Mutating a nanobody against a bacterial immunoglobulin-like domain

The target was a bacterial spore germination immunoglobulin-like domain-containing protein from unclassified Candidatus Peregrinibacteria, possibly a single domain of it. The binder was a 115-residue nanobody. All structures and binding outcomes described here were computed rather than measured.

Target sequence: MNYLFTFFFFTGLLLTSCIPSDGSTNEDIHVFSPQSKSIVAQTFTIEGEARGYWYFEATFPLRIEDKDGHTLLQSYATAQDDWMTEEYVPFTEELSVEVSEDTPSVLILEKSNPSGLPEHAAEIRIPITITPGLSPPNTP

Starting nanobody sequence: EVQLVESGGGLVQAGESLRLSCAASGSISNILAWGWYRQPPGKQREGVAAISNNDKTEYAESVKGRFAISKANAKNTVYLQMNSLRPEDTAVYYCKVFEGRHFYWGQGTQVTVSS

The site on the target consisted mostly of loops, including Asp28, Phe56 to Ala58, Asp82 to Glu86, Pro114 and Ser115, with Tyr53 and His120 in helices. Residues are numbered sequentially along each chain, not by an antibody convention. Every mutation was made in the binder, on the best design so far, called the current lead.

Trial 1. Arg101Lys changed a CDR3 residue that formed a salt bridge with target Asp28 and lay against target Tyr53. The variant was predicted to bind less tightly than the starting design, which remained the current lead. No reliable pose emerged. Since lysine keeps the positive charge, the position probably also depended on arginine's reach or its flat guanidinium group.

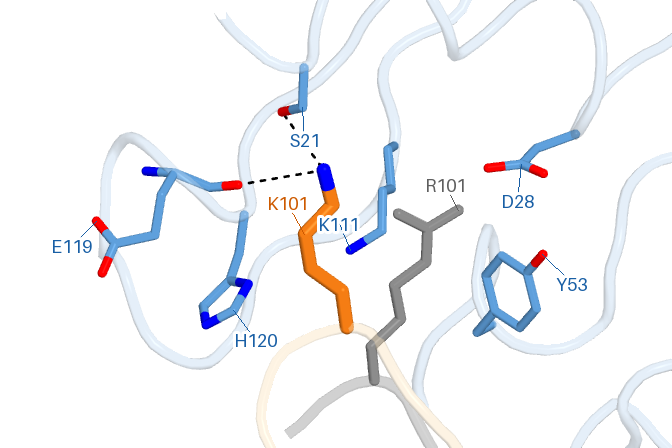
Arg101Lys near target Asp28 and Tyr53, with the old side chain in gray, the new one in orange and target residues in blue. These views use one predicted model apiece and draw its polar contacts as dashes; the discussion ignores those that don't recur across predictions.

Trial 2. Trp34Phe altered a CDR1 residue that only grazed target Met84, while Ser52Leu replaced a CDR2 serine hydrogen-bonded to target Glu57. Together they greatly weakened predicted binding and were dropped. The complex could not be modelled with confidence. Leucine has no hydroxyl to offer a carboxylate, but shrinking the tryptophan might also have disturbed the nanobody's own packing.

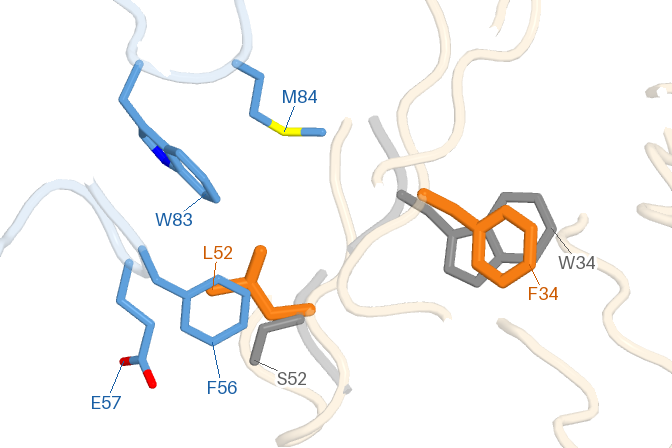
Ser52Leu and Trp34Phe beside target Phe56, Glu57, Trp83 and Met84.

Trial 3. Lys56Trp replaced a CDR2 lysine that rested against target Glu57 without forming a salt bridge. When it was introduced, the modelled complex was tighter, and the variant became the current lead. The tryptophan covered both Glu57 and Ala58 of the target. A broad ring apparently served this patch better than a flexible, charged chain, despite the acid next to it.

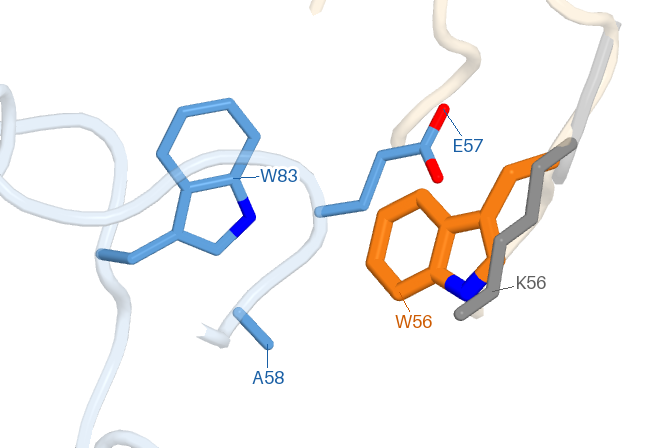
Lys56Trp beside target Glu57, Ala58 and Trp83.

Trial 4. Asn53Ile and Trp56Gly changed two CDR2 residues, the first brushing target Phe56 and the second covering target Glu57 and Ala58. For the binder carrying both, association was predicted to be less favorable, and the current lead stood. Ile53 and Gly56 made only glancing contact. CDR3 gained hydrogen bonds, but binder Asn54 lost its bond to Glu57, and binder Leu32 and Ala33 lost packing. Removing the ring was the likelier cause.

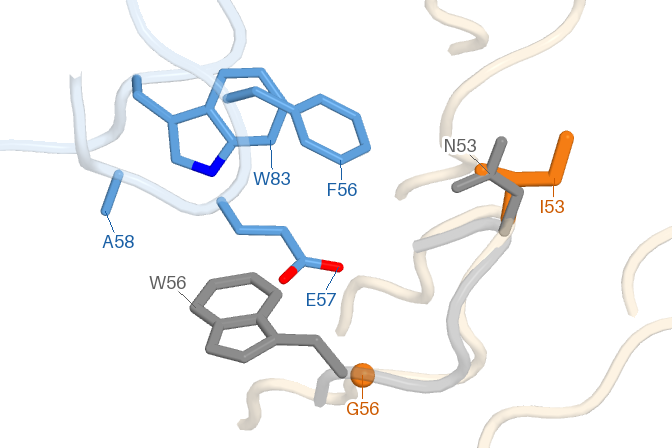
Trp56Gly and Asn53Ile beside target Phe56, Glu57, Ala58 and Trp83.

Trial 5. Asn30Asp, Asn54Phe and Phe98Gln altered all three CDRs. Asn30 had scarcely reached target Ser115, Asn54 had hydrogen-bonded to target Glu57, and Phe98 had packed against target Tyr53, Phe56 and Trp83. The predicted consequence was strengthened binding, and all three were carried forward. Asp30 made no lasting contact and Gln98 only light ones, but Phe54 now met target Phe56, as did binder Ser52, while binder Leu32 left it. Binder Lys96 gained a salt bridge to target Asp82, and binder Arg101 a hydrogen bond to target Tyr53. Moving an aromatic ring from CDR3 to CDR2 may have seated the binder better, although no single mutation could be credited.

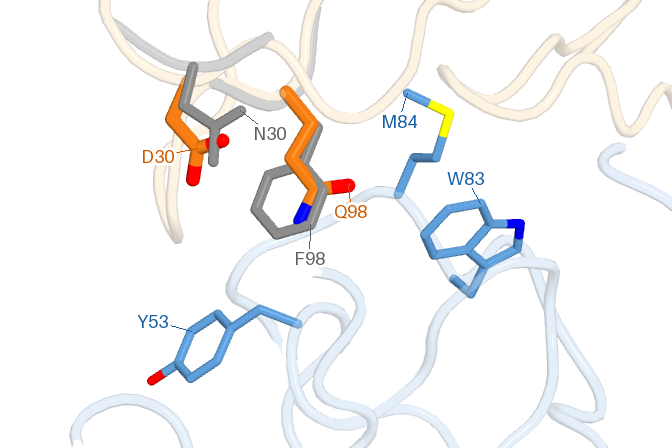
Phe98Gln and Asn30Asp with target Tyr53, Trp83 and Met84, the old binder laid onto the new pose.

Trial 6. Ala33Gly, Trp56Asp and Phe103Val trimmed three contact residues. On the target, Ala33 of CDR1 had touched Trp83 and Met84, and Trp56 now spanned Glu57, Ala58 and Trp83. Phe103 of CDR3 had packed against target Tyr53 and Met84 to Glu86, with a backbone hydrogen bond to the glutamate. The combination appeared to impair predicted binding severely and was discarded. It gave no dependable pose, plausibly because it removed much nonpolar surface and put an acid beside Glu57.

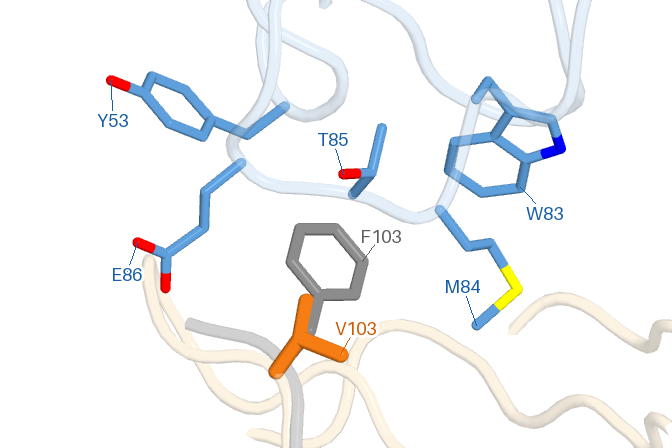
Phe103Val near target Tyr53, Met84, Thr85 and Glu86, the variant laid onto the earlier design's pose.

Trial 7. Ser52Asn and Trp56Arg replaced the serine that touched target Phe56 and bonded to target Glu57, along with the tryptophan on the same loop. The variant was expected to bind far less tightly, leaving the current lead unchanged. Its placement was uncertain. Arginine could in principle pair with Glu57, but any such attraction apparently failed to offset the lost ring, the larger residue at position 52, or both.

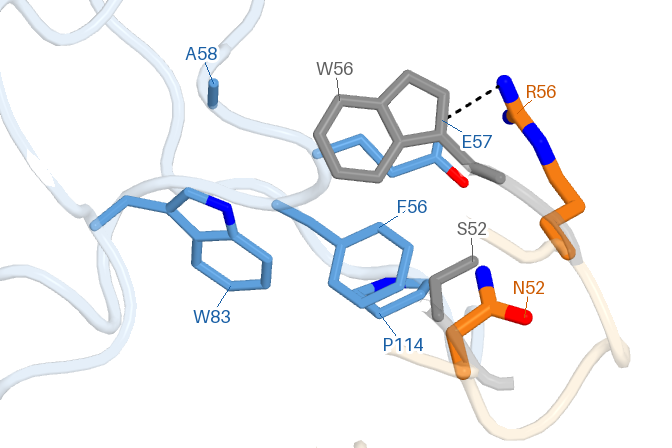
Ser52Asn and Trp56Arg beside target Phe56, Glu57, Ala58 and Trp83.

Trial 8. Ile28Thr changed a CDR1 residue with no persistent target contact, and Ser52Thr added a methyl group to the serine beside target Phe56 and Glu57. The pair strengthened predicted binding and joined the current lead. Thr52 kept the hydrogen bond to Glu57 and also reached target Trp83, which binder Ala33 no longer touched. Binder Arg101 regained its salt bridge to target Asp28. Since Thr28 stayed clear of the target, the extra methyl filling a small gap was the likelier explanation, though it was not tested alone.

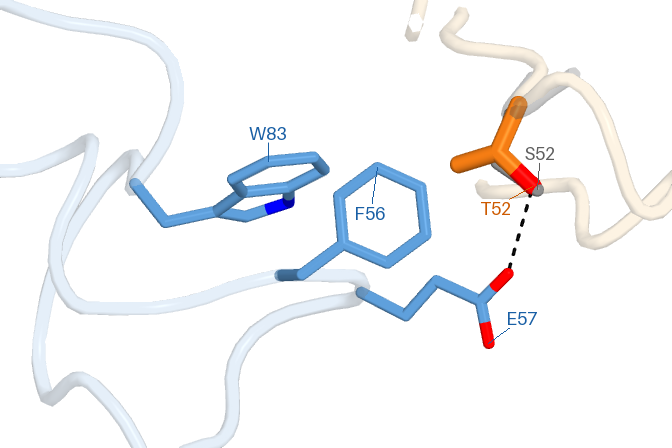
Ser52Thr beside target Phe56, Glu57 and Trp83.

Trial 9. Ala33Met lengthened the small CDR1 side chain lying against target Met84. With this mutation, the modelled complex was much weaker, and the current lead was retained. No convincing pose was found, suggesting that there was too little room here for even a flexible nonpolar chain.

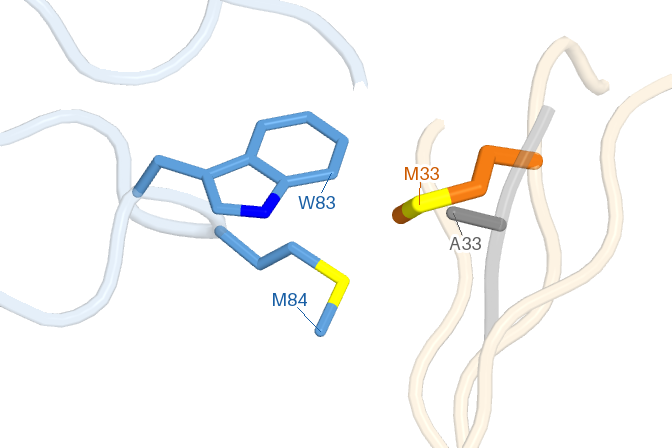
Ala33Met beside target Trp83 and Met84.

Trial 10. Ala33Val placed a short, branched side chain at the same contact with target Met84. For this binder, predicted association was strongly disfavored, so alanine stayed. Again the pose was unresolved. Valine adds just two methyl groups, so the space was probably tight close to the backbone.

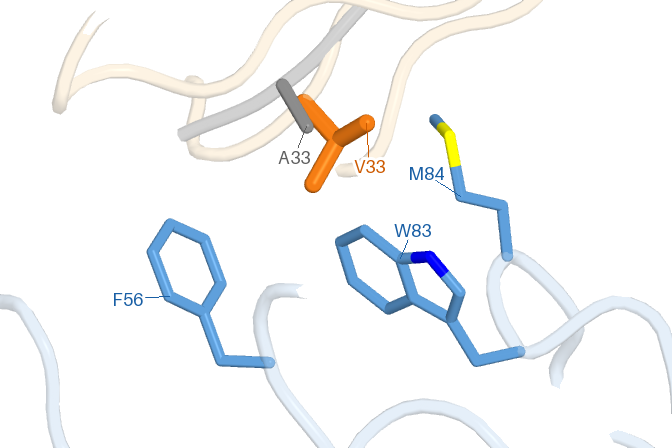
Ala33Val near target Phe56, Trp83 and Met84, the variant laid onto the earlier design's pose.

Trial 11. Trp56Tyr and Phe103Trp exchanged the aromatic residues lying on target Glu57, Ala58 and Trp83 and on target Tyr53 and Met84 to Glu86, respectively. The computed consequence was greatly weakened binding, and neither was kept. Tyr56 retained only Glu57. Trp103 gained Trp83 but lost Tyr53 and the backbone bond to Glu86. Binder Ala33, Tyr37 and Phe54 also lost packing against target Met84, Asp82 and Pro114, respectively. Ring size and shape seemed to matter at one or both positions.

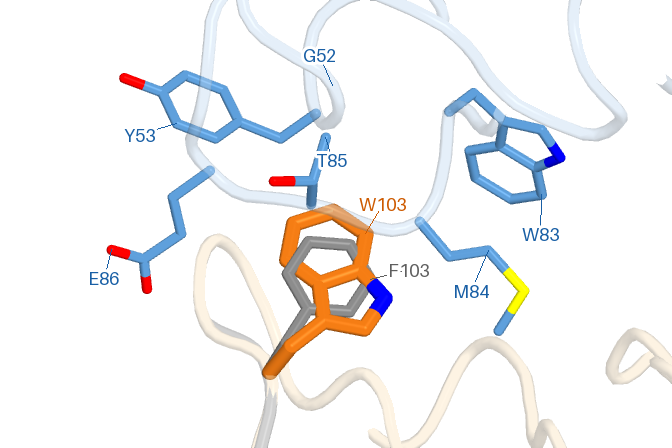
Phe103Trp near target Tyr53 and Trp83 to Glu86, the old binder laid onto the new pose.

Trial 12. Trp56Leu put an aliphatic side chain in place of the ring spanning target Glu57, Ala58 and Trp83. It appeared to impair modelled binding and was not adopted. The binder shifted, and leucine touched only Glu57. Being hydrophobic was evidently not enough without the tryptophan's breadth.

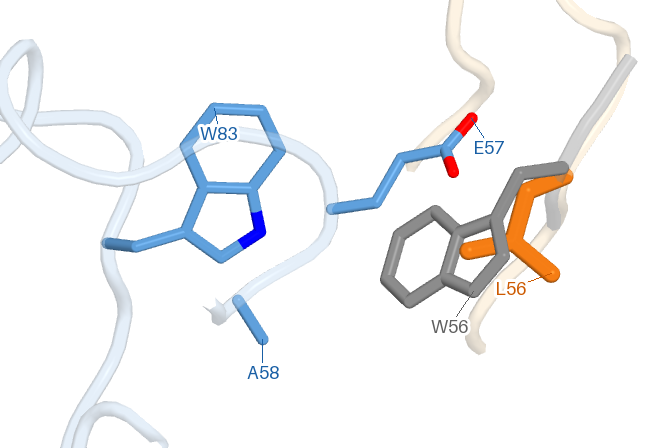
Trp56Leu beside target Glu57, Ala58 and Trp83.

Trial 13. Ala33Trp, Phe54Tyr and Trp56Phe changed the binder's contacts with target Met84, with target Phe56 and Pro114, and with target Glu57, Ala58 and Trp83, respectively. The variant was predicted to bind much less tightly than the current lead and was set aside. It had no trustworthy pose. Given trials 9 and 10, crowding at position 33 could have sufficed, so little was learned about the other two mutations.

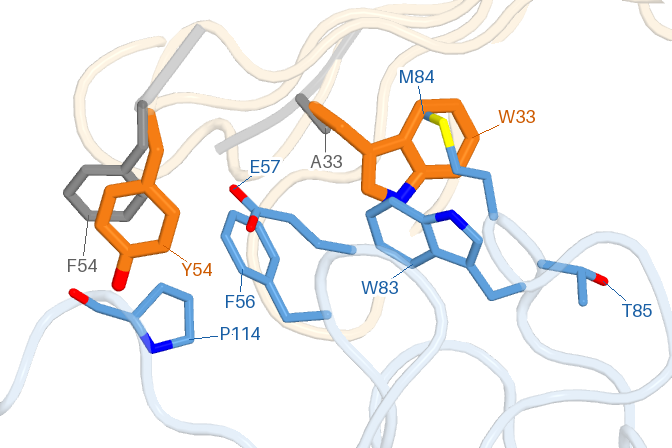
Phe54Tyr and Ala33Trp near target Phe56, Trp83, Met84 and Pro114, the variant laid onto the earlier design's pose.

Trial 14. Thr52Arg and Trp56Ile replaced the two residues contacting target Glu57 and Trp83, while Arg101Met replaced the partner of target Asp28 and Tyr53. These mutations sharply weakened predicted binding, and the current lead stood. No clear binding arrangement emerged. Crowding at position 52, the missing ring and the loss of charge at position 101 could each have contributed.

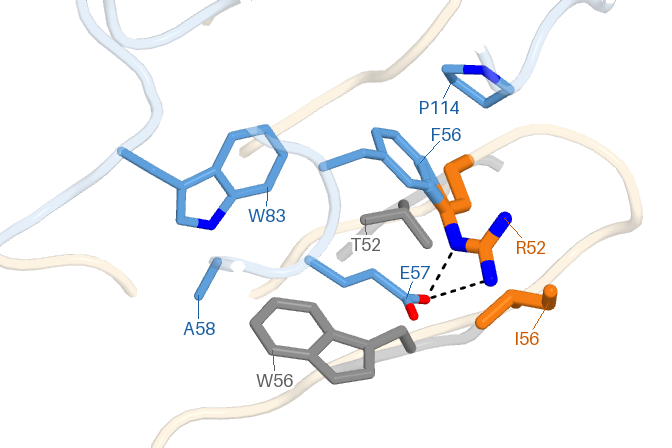
Thr52Arg and Trp56Ile beside target Phe56, Glu57, Ala58 and Trp83.

Trial 15. Trp56Gly, this time alone, removed the side chain covering target Glu57, Ala58 and Trp83. When it was introduced, the computed complex was weaker, so tryptophan was retained. The binder moved, and glycine merely skimmed target Glu57 and Phe5. As with leucine, the shift suggested that the ring helped hold the binder in position.

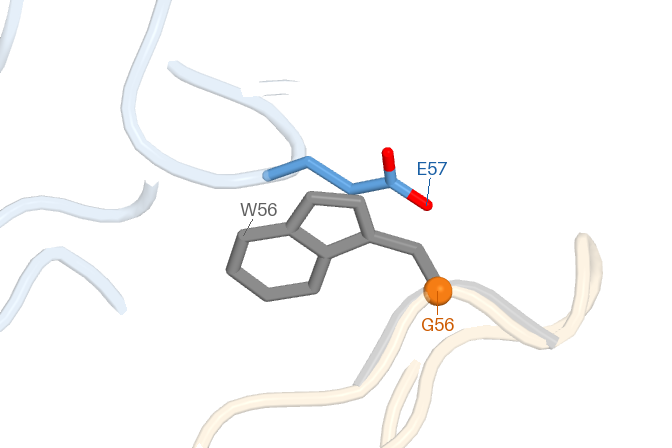
Trp56Gly beside target Glu57, the old binder laid onto the new pose.

Trial 16. Thr52His and Arg101Trp put rings in place of the threonine bonded to target Glu57 and the arginine paired with target Asp28. For the binder carrying both, association was predicted to be far less favorable, and the current lead was kept. The pose could not be established. Tryptophan cannot form the salt bridge, and histidine may have been too large for the threonine's niche.

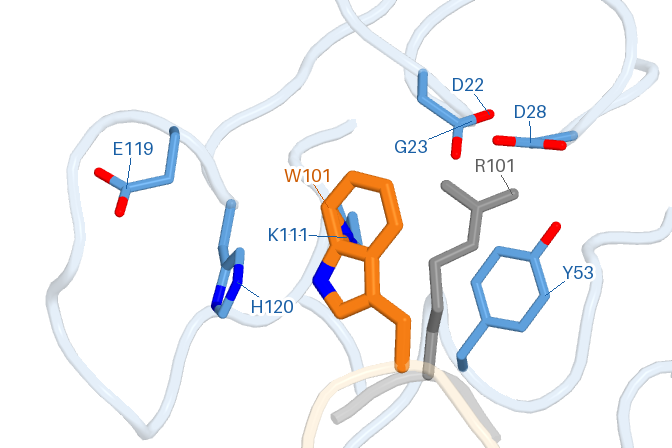
Arg101Trp near target Asp28, Tyr53, Glu119 and His120.

The best design was the one from trial 8, carrying Ile28Thr, Asn30Asp, Ser52Thr, Asn54Phe, Lys56Trp and Phe98Gln. It was predicted to bind far better than the starting nanobody, with a confidently modelled interface.

Final nanobody sequence: EVQLVESGGGLVQAGESLRLSCAASGSTSDILAWGWYRQPPGKQREGVAAITNFDWTEYAESVKGRFAISKANAKNTVYLQMNSLRPEDTAVYYCKVQEGRHFYWGQGTQVTVSS

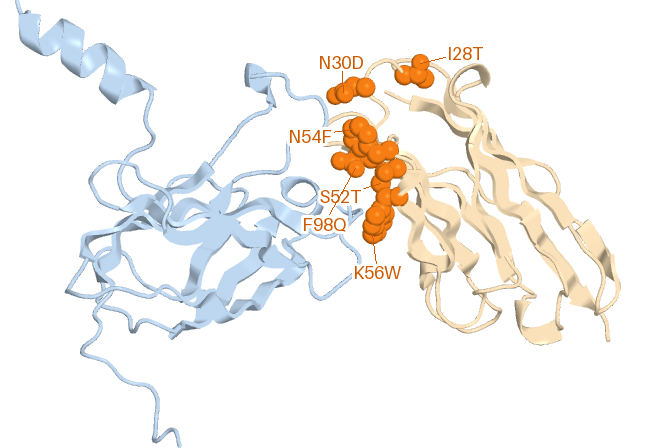
The whole final complex, with the target in pale blue, the binder in pale orange and the side chains that differ from the start as orange spheres.

The predictions favored a binder that combined broad rings with small residues in tight spaces. In CDR2, they preferred tryptophan at position 56 across target Glu57, Ala58 and Trp83, and a small hydroxyl-bearing residue at 52 bonding to Glu57. Phenylalanine at 54 lay on target Phe56 and Pro114, though its contribution was never isolated. In CDR1, position 33 called for alanine against target Met84.

The rest of the modelled interface answered the target's acids. Binder Arg101 paired with Asp28, binder Lys96 and framework Tyr37 engaged Asp82, and binder His102 bonded to Glu86, while binder Phe103 lay along target Tyr53 and Met84 to Glu86. Lys96, Tyr37 and His102 were never varied, so their roles rested on contacts alone.

The clearest changes to avoid, on these predictions, were enlarging Ala33, shrinking Trp56 and replacing Arg101, even with lysine. Residues larger than threonine at position 52 and replacements for Phe103 also accompanied large predicted losses, but only in combination with other mutations.